# Fitting a minibinder to HU

How can a small protein grip a surface where oily side chains lie among charged ones? Covering nonpolar groups releases water, but covering a charge is costly unless a partner comes with it. That is the problem posed by this site on DNA-binding protein HU from Pilibacter termitis, built from helices, strands and loops.

Target sequence, possibly one domain of the protein: MIGKQELVEELANRTGLSKKEAKLAHETIFQLIQEQLAKGKRVKLVGFGAFFVKTRVAHIGIHPTTRERIQVPETNVPLFRPGTHLRKAINQRGVE

Starting binder, 64 residues: SALEEAINELKNAIESLSKDESISEEQRFAVRQADALKKNVLPKVESPARKEKFARFLIRLARQ

Here is the predicted structure of the unmutated complex.
Amino acid sequence: MIGKQELVEELANRTGLSKKEAKLAHETIFQLIQEQLAKGKRVKLVGFGAFFVKTRVAHIGIHPTTRERIQVPETNVPLFRPGTHLRKAINQRGVE
Amino acid sequence: SALEEAINELKNAIESLSKDESISEEQRFAVRQADALKKNVLPKVESPARKEKFARFLIRLARQ
Repeated sequence: MIGKQELVEELANRTGLSKKEAKLAHETIFQLIQEQLAKGKRVKLVGFGAFFVKTRVAHIGIHPTTRERIQVPETNVPLFRPGTHLRKAINQRGVE
Repeated sequence: SALEEAINELKNAIESLSKDESISEEQRFAVRQADALKKNVLPKVESPARKEKFARFLIRLARQ
């Protein structure tokens, strides 16, 4: 599994930026995505996919332990829809 | 200088594209990304050579 540190190192290697500069660039891009999603806007990244927010409406539910009726509040969920290029890329990695 | 030219070209590209109502949503977000990187990262690139290279990359990102 790779995370932020490995992505930042590879970004620095590919761009010639220092690790500090690449870290700031990585953080800036993800912060911008987060800010747009917080506004309820979609973020479509050509060649990759789209991030968006789905709203689950408030409803009355039943608590699994107490069996009482409870108010389940409205919830916003971030989702990702992969694009065609990404779907093709992950299905071709075993092709020789 | 080449660095000043690249920074000015980047500034002008972002400004012009930000006002352009005909660009796609994808390109509008790319312009927003380029603008954020110009504001938050570009000033902190210490090498003039790296700064120019990064500025020209941001121009390409904004115009994709």

Every structure and binding effect here is a computed prediction, and none has been measured in a laboratory. Each step makes substitutions in the baseline, the best design so far. The first baseline is the starting binder, which has no reliably modelled position on HU.

## Step 1: A36R

Would swapping the baseline for the A36R variant improve predicted binding? No, it is a setback. The substitution puts a long, positive side chain in place of a small one in the binder's second helix. Neither design docks convincingly, so contacts cannot explain the loss.

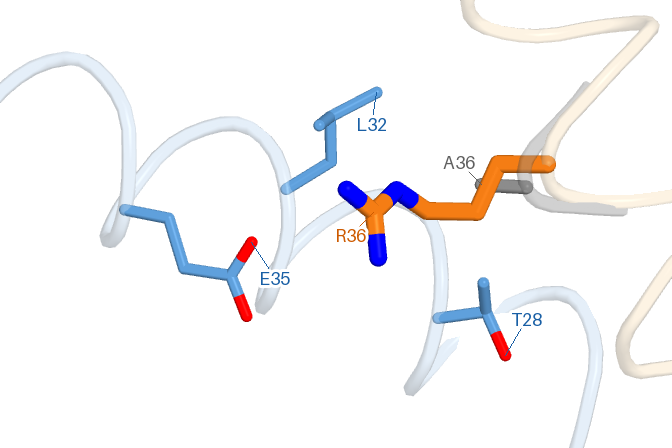
A36R near target Thr28, Leu32 and Glu35, with the old side chain gray, the new one orange and target residues blue. Each close-up shows one of several predicted models, with close polar atoms joined by dashes; the text goes by what most predictions agree on, which may be fewer bonds.

## Step 2: A36H and F54A

Do A36H and F54A damage predicted binding? They do; it suffers. The binder's second helix gains an imidazole ring while its third loses a phenyl ring. The placement stays uncertain, and the two effects cannot be separated.

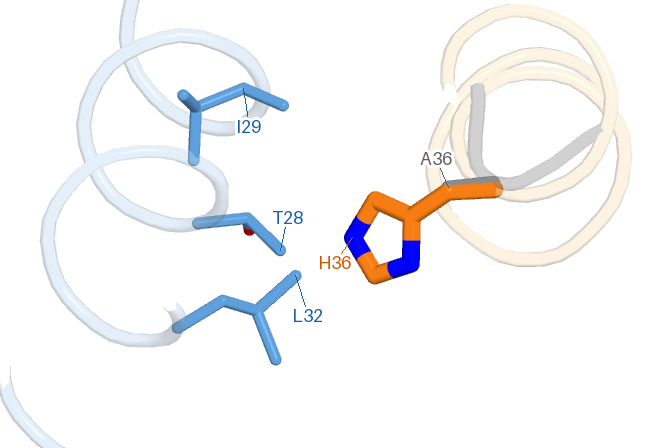
A36H near target Thr28, Ile29 and Leu32, with the old binder laid onto the new pose.

## Step 3: E26A and N40D

Would you keep the variant with E26A and N40D or drop it? Either way; predicted binding hardly shifts. The substitutions move a negative charge along the binder's second helix. A pose now emerges, with binder Ala26 against target Lys44 and binder Asp40 grazing target Leu24 and Thr28. It brings no clear advantage, so the baseline stays.

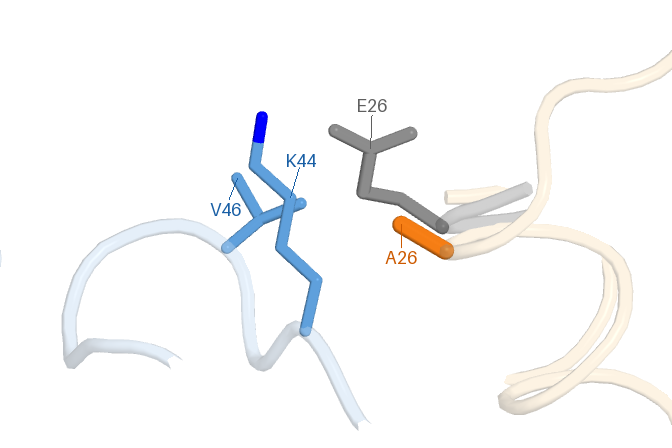
E26A beside target Lys44 and Val46.

## Step 4: R50K

Would adopting R50K improve predicted binding? No, it sets the design back. Lysine keeps the positive charge in the binder's third helix but offers fewer hydrogen-bond donors than arginine. Without a trustworthy pose, that difference is only a possible cause.

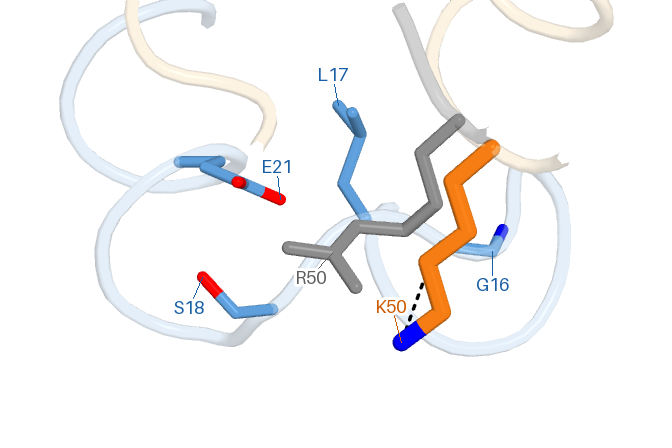
R50K near target Gly16, Leu17, Ser18 and Glu21.

## Step 5: V45K

Does V45K harm predicted binding? It does; the variant falls behind. A compact nonpolar residue in the loop after the binder's second helix becomes long and charged. Neither version settles on HU, leaving the reason open.

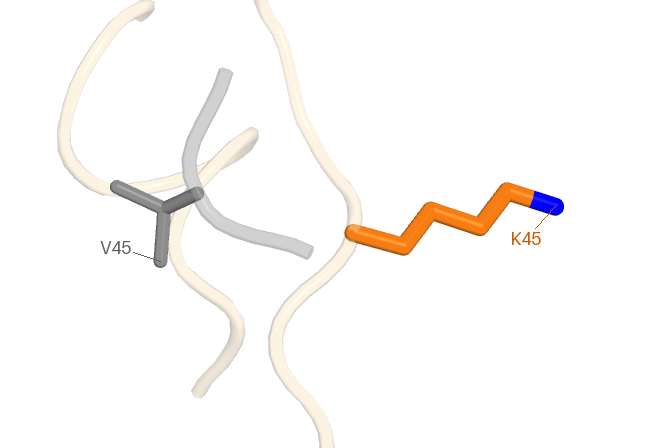
V45K, with the old binder laid onto the new pose and no target residue close enough to draw.

## Step 6: E46F

Would you keep E46F or drop it? Drop it; predicted binding suffers. The same binder loop trades an acid for an aromatic ring. The added oily surface yields no dependable pose, and there are no contacts to interpret.

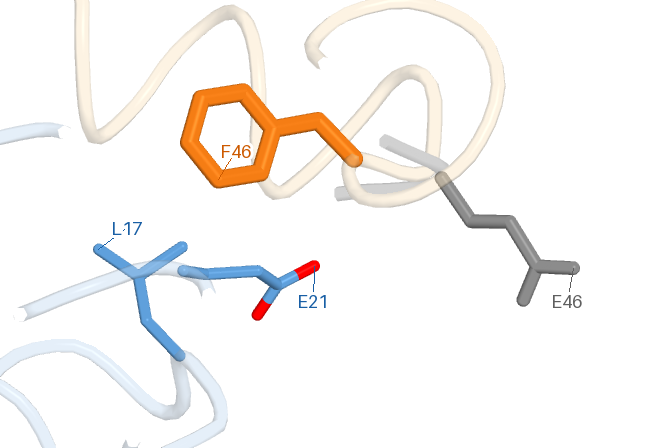
E46F near target Leu17 and Glu21, with the old binder laid onto the new pose.

## Step 7: F29R and F54M

Would switching to F29R with F54M improve predicted binding? No, this is a setback. The binder gives up a ring in its second helix for a charge, and one in its third for a flexible chain. Docking remains unresolved, and either substitution could be responsible.

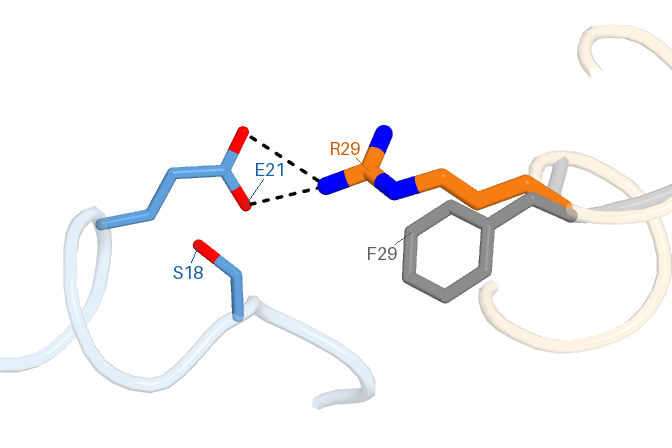
F29R near target Ser18 and Glu21, with the old binder laid onto the new pose.

## Step 8: R32M

Does R32M damage predicted binding? It doesn't; binding is predicted to improve. The previously unplaced binder now docks, with Met32 in its second helix resting against target Leu32 and Gln36. Methionine keeps much of arginine's reach without its charge, which probably makes it easier to bury beside a leucine. This variant becomes the baseline.

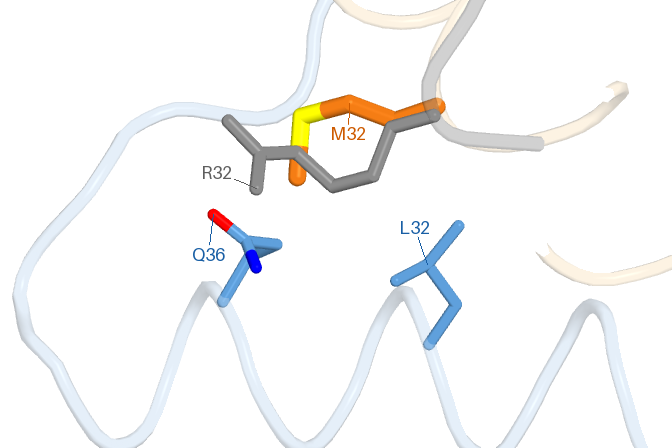
R32M beside target Leu32 and Gln36.

## Step 9: F29V and A36R

Would you keep F29V with A36R or drop the pair? Keep it; predicted binding improves, and both substitutions enter the baseline.

Both lie in the binder's second helix. Binder Phe29 spreads over target Leu32, Ile33, Val43 and Leu45, whereas the smaller valine touches only Val43. Binder Ala36 merely brushes target Thr28 and Leu32, whereas arginine lies against both and forms a salt bridge with target Glu35.

Arginine seems well suited here, with a hydrocarbon stem for the nonpolar surface and a charged tip for the acid. Yet the gain belongs to the pair. A36R alone is a setback in step 1, so its value apparently depends on the surrounding binder residues.

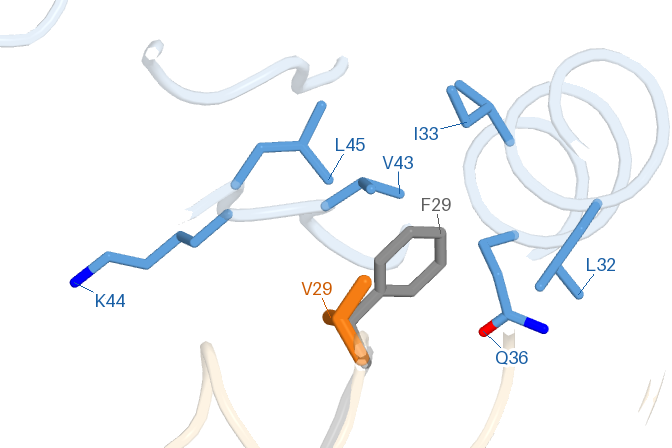
F29V among target Leu32, Ile33, Val43 and Leu45.

## Step 10: A62L

Would replacing the baseline with the A62L variant improve predicted binding? No, it is a lateral change. This position near the end of the binder's third helix makes no lasting contact with HU as either residue. Elsewhere, binder Phe57 comes to touch target Thr15, without evident benefit. The baseline is unchanged.

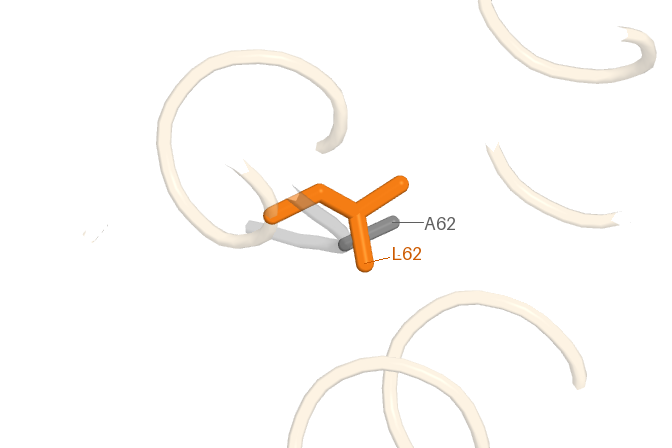
A62L, with no target residue close enough to draw.

## Step 11: N40F

Does N40F hurt predicted binding? It does, severely. Asn40, in the binder's second helix, sits against target Thr28, and with phenylalanine the binder loses its defined pose. The ring may be too bulky for this spot. That would fit step 3, where aspartate, similar in size to asparagine, is tolerated alongside E26A.

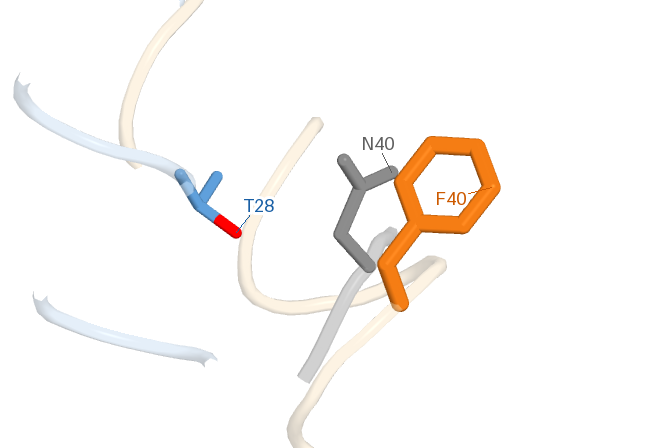
N40F beside target Thr28.

## Step 12: L37K

Would you keep L37K or drop it? Drop it; predicted binding suffers badly. Leu37, in the binder's second helix, nestles against target Ala25, Thr28 and Ile29. The lysine variant has no reliable placement. A likely reason is that this largely nonpolar patch fits leucine's shape and offers no partner for a buried charge.

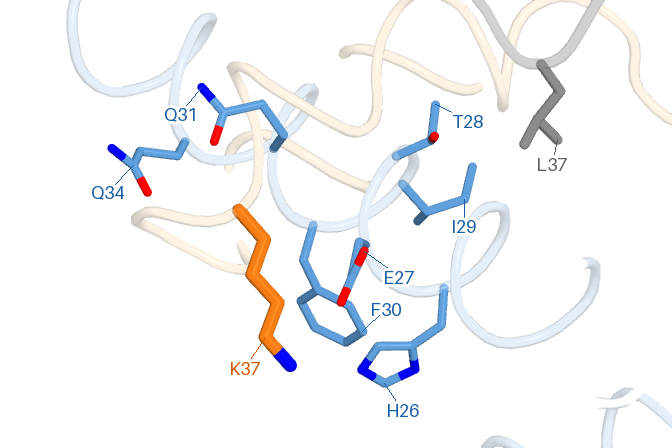
L37K near target Thr28, Ile29 and their neighbors, with the variant laid onto the earlier pose.

## Step 13: R36K and L37F

Would moving to R36K with L37F improve predicted binding? No, it is a major setback. In the baseline, binder Arg36 bridges to target Glu35, and binder Leu37 covers target Ala25, Thr28 and Ile29. The variant no longer docks convincingly, although it preserves both the charge and the oily character. Side-chain shape probably matters, but which substitution does the harm is unknown.

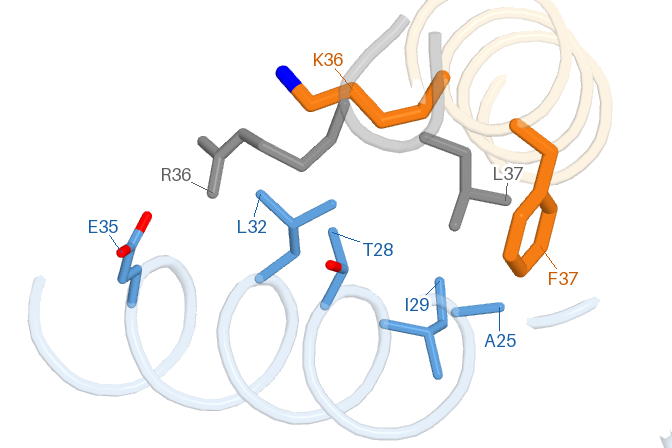
R36K and L37F near target Ala25, Thr28, Ile29, Leu32 and Glu35.

## Step 14: L37M and V41A

Do L37M and V41A damage predicted binding? They do, and by a wide margin. Binder Val41 lies a helical turn from Leu37 and touches target Leu24 and Ala25, extending the same nonpolar contact. With methionine and alanine, the pose becomes uncertain. Losing two branched side chains may loosen the fit, though neither substitution is tested alone.

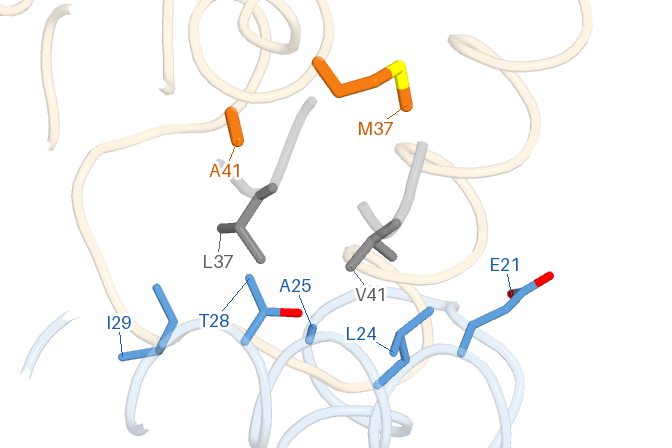
L37M and V41A near target Leu24, Ala25, Thr28 and Ile29, with the variant laid onto the earlier pose.

## Step 15: Q33I

Would you keep Q33I or drop it? Keep it; predicted binding improves, giving a new baseline. Gln33, in the binder's second helix, touches target Ile29 and Leu32, while isoleucine touches only Leu32. The extent of contact therefore does not explain the gain. More plausibly, it helps to remove a polar amide from nonpolar surroundings that cannot satisfy its hydrogen bonds.

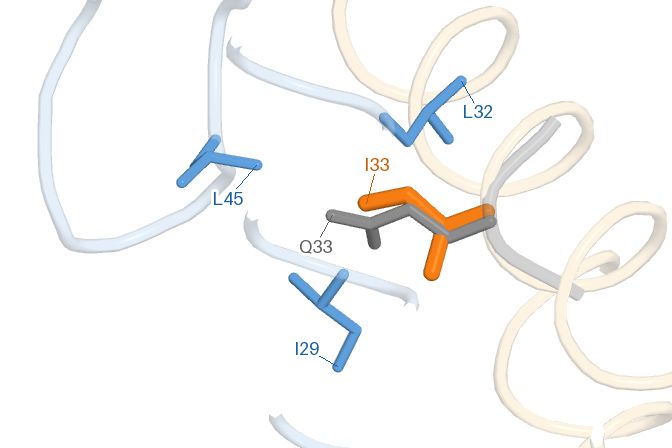
Q33I near target Ile29, Leu32 and Leu45.

## Step 16: E25F

Would exchanging the baseline for the E25F variant improve predicted binding? No, it is a large setback. Glu25, early in the binder's second helix, forms a salt bridge with target Arg42 and leans on target Lys44. Phenylalanine touches both but cannot pair with either charge. This basic edge of the site appears to need an acid more than a ring.

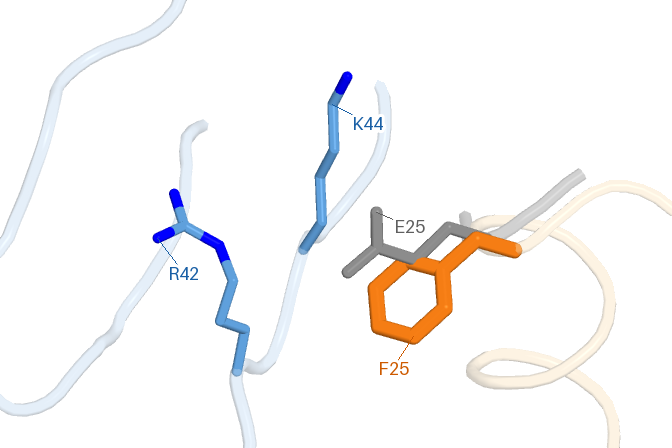
E25F beside target Arg42 and Lys44.

## Step 17: R50Y

Does R50Y weaken predicted binding? It does, sharply. Arg50, in the binder's third helix, forms a salt bridge with target Glu21. Tyrosine cannot replace that bridge, and the binder's placement becomes unreliable. Since lysine also loses ground in step 4, albeit in an undocked design, arginine's reach and geometry may matter along with its charge.

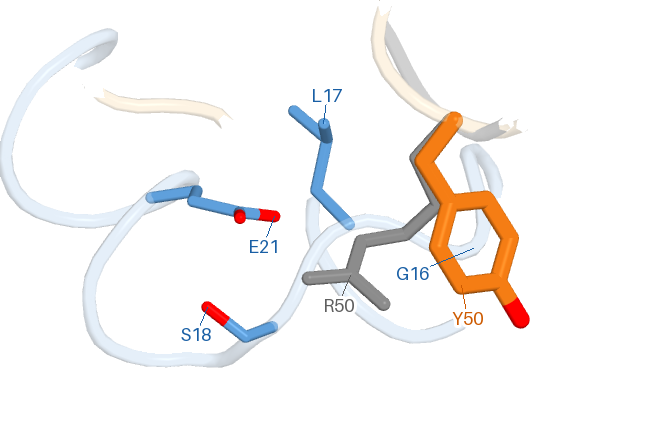
R50Y near target Gly16, Leu17, Ser18 and Glu21, with the variant laid onto the earlier pose.

## Step 18: R36N

Would you keep R36N or drop it? Drop it; predicted binding suffers. The short, neutral asparagine still touches target Leu32 but loses arginine's contact with target Thr28 and its salt bridge with Glu35. This single substitution supports the idea that binder Arg36 contributes once the rest of the interface is in place.

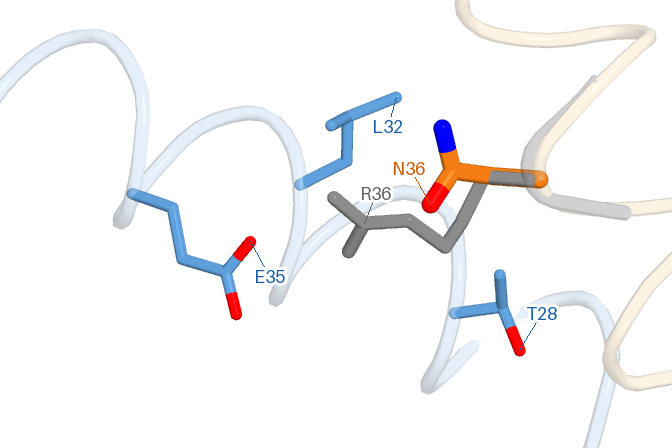
R36N near target Thr28, Leu32 and Glu35.

## Step 19: V29I

Would taking V29I over the baseline improve predicted binding? No, it is a setback. Both binder residues rest on Val43 in a target strand, so the contacts do not explain the difference. Isoleucine's extra carbon may crowd the spot, which would be consistent with valine replacing phenylalanine in step 9.

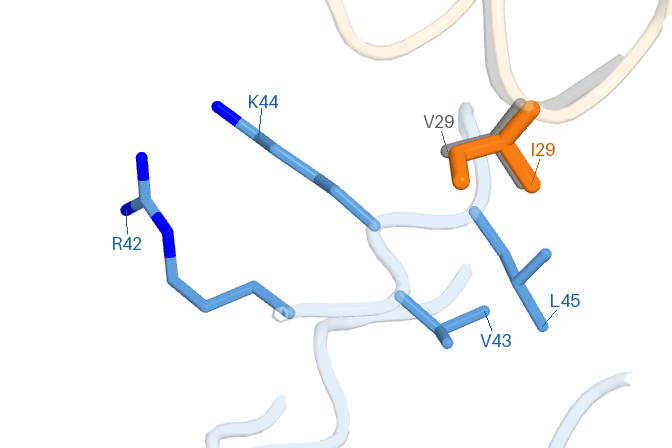
V29I near target Arg42, Val43, Lys44 and Leu45.

## The resulting design

The best design is the baseline from step 15, carrying F29V, R32M, Q33I and A36R. It has a confidently modelled interface and is predicted to bind far better than the start.

Final sequence: SALEEAINELKNAIESLSKDESISEEQRVAVMIADRLKKNVLPKVESPARKEKFARFLIRLARQ

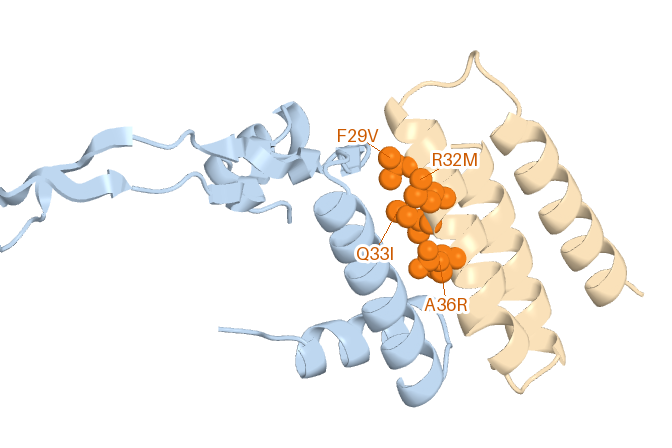
The final complex, with the target pale blue, the binder pale orange and the side chains that differ from the start as orange spheres.

## What this target wants from a binder

The predictions favor a helix with a closely fitted nonpolar face. On the binder, that means a small Val29 against target Val43, Met32 and Ile33 against target Leu32, and branched Leu37 and Val41 over target Leu24, Ala25, Thr28 and Ile29. Binder Phe54 adds a contact with target Leu17, though it is never changed alone.

Around that face, they favor complementary charges. Binder Glu25 pairs with target Arg42, binder Arg36 with target Glu35, and binder Arg50 with target Glu21, which also takes a hydrogen bond from the backbone of binder Glu46. Binder Glu26 pairs with target Lys44, but the evidence that it is needed is weaker.

The predictions disfavor charge at binder positions 32 and 37, extra bulk at 29 and 40, a short neutral residue in place of Arg36, and aromatic rings in place of the salt bridges at 25 and 50.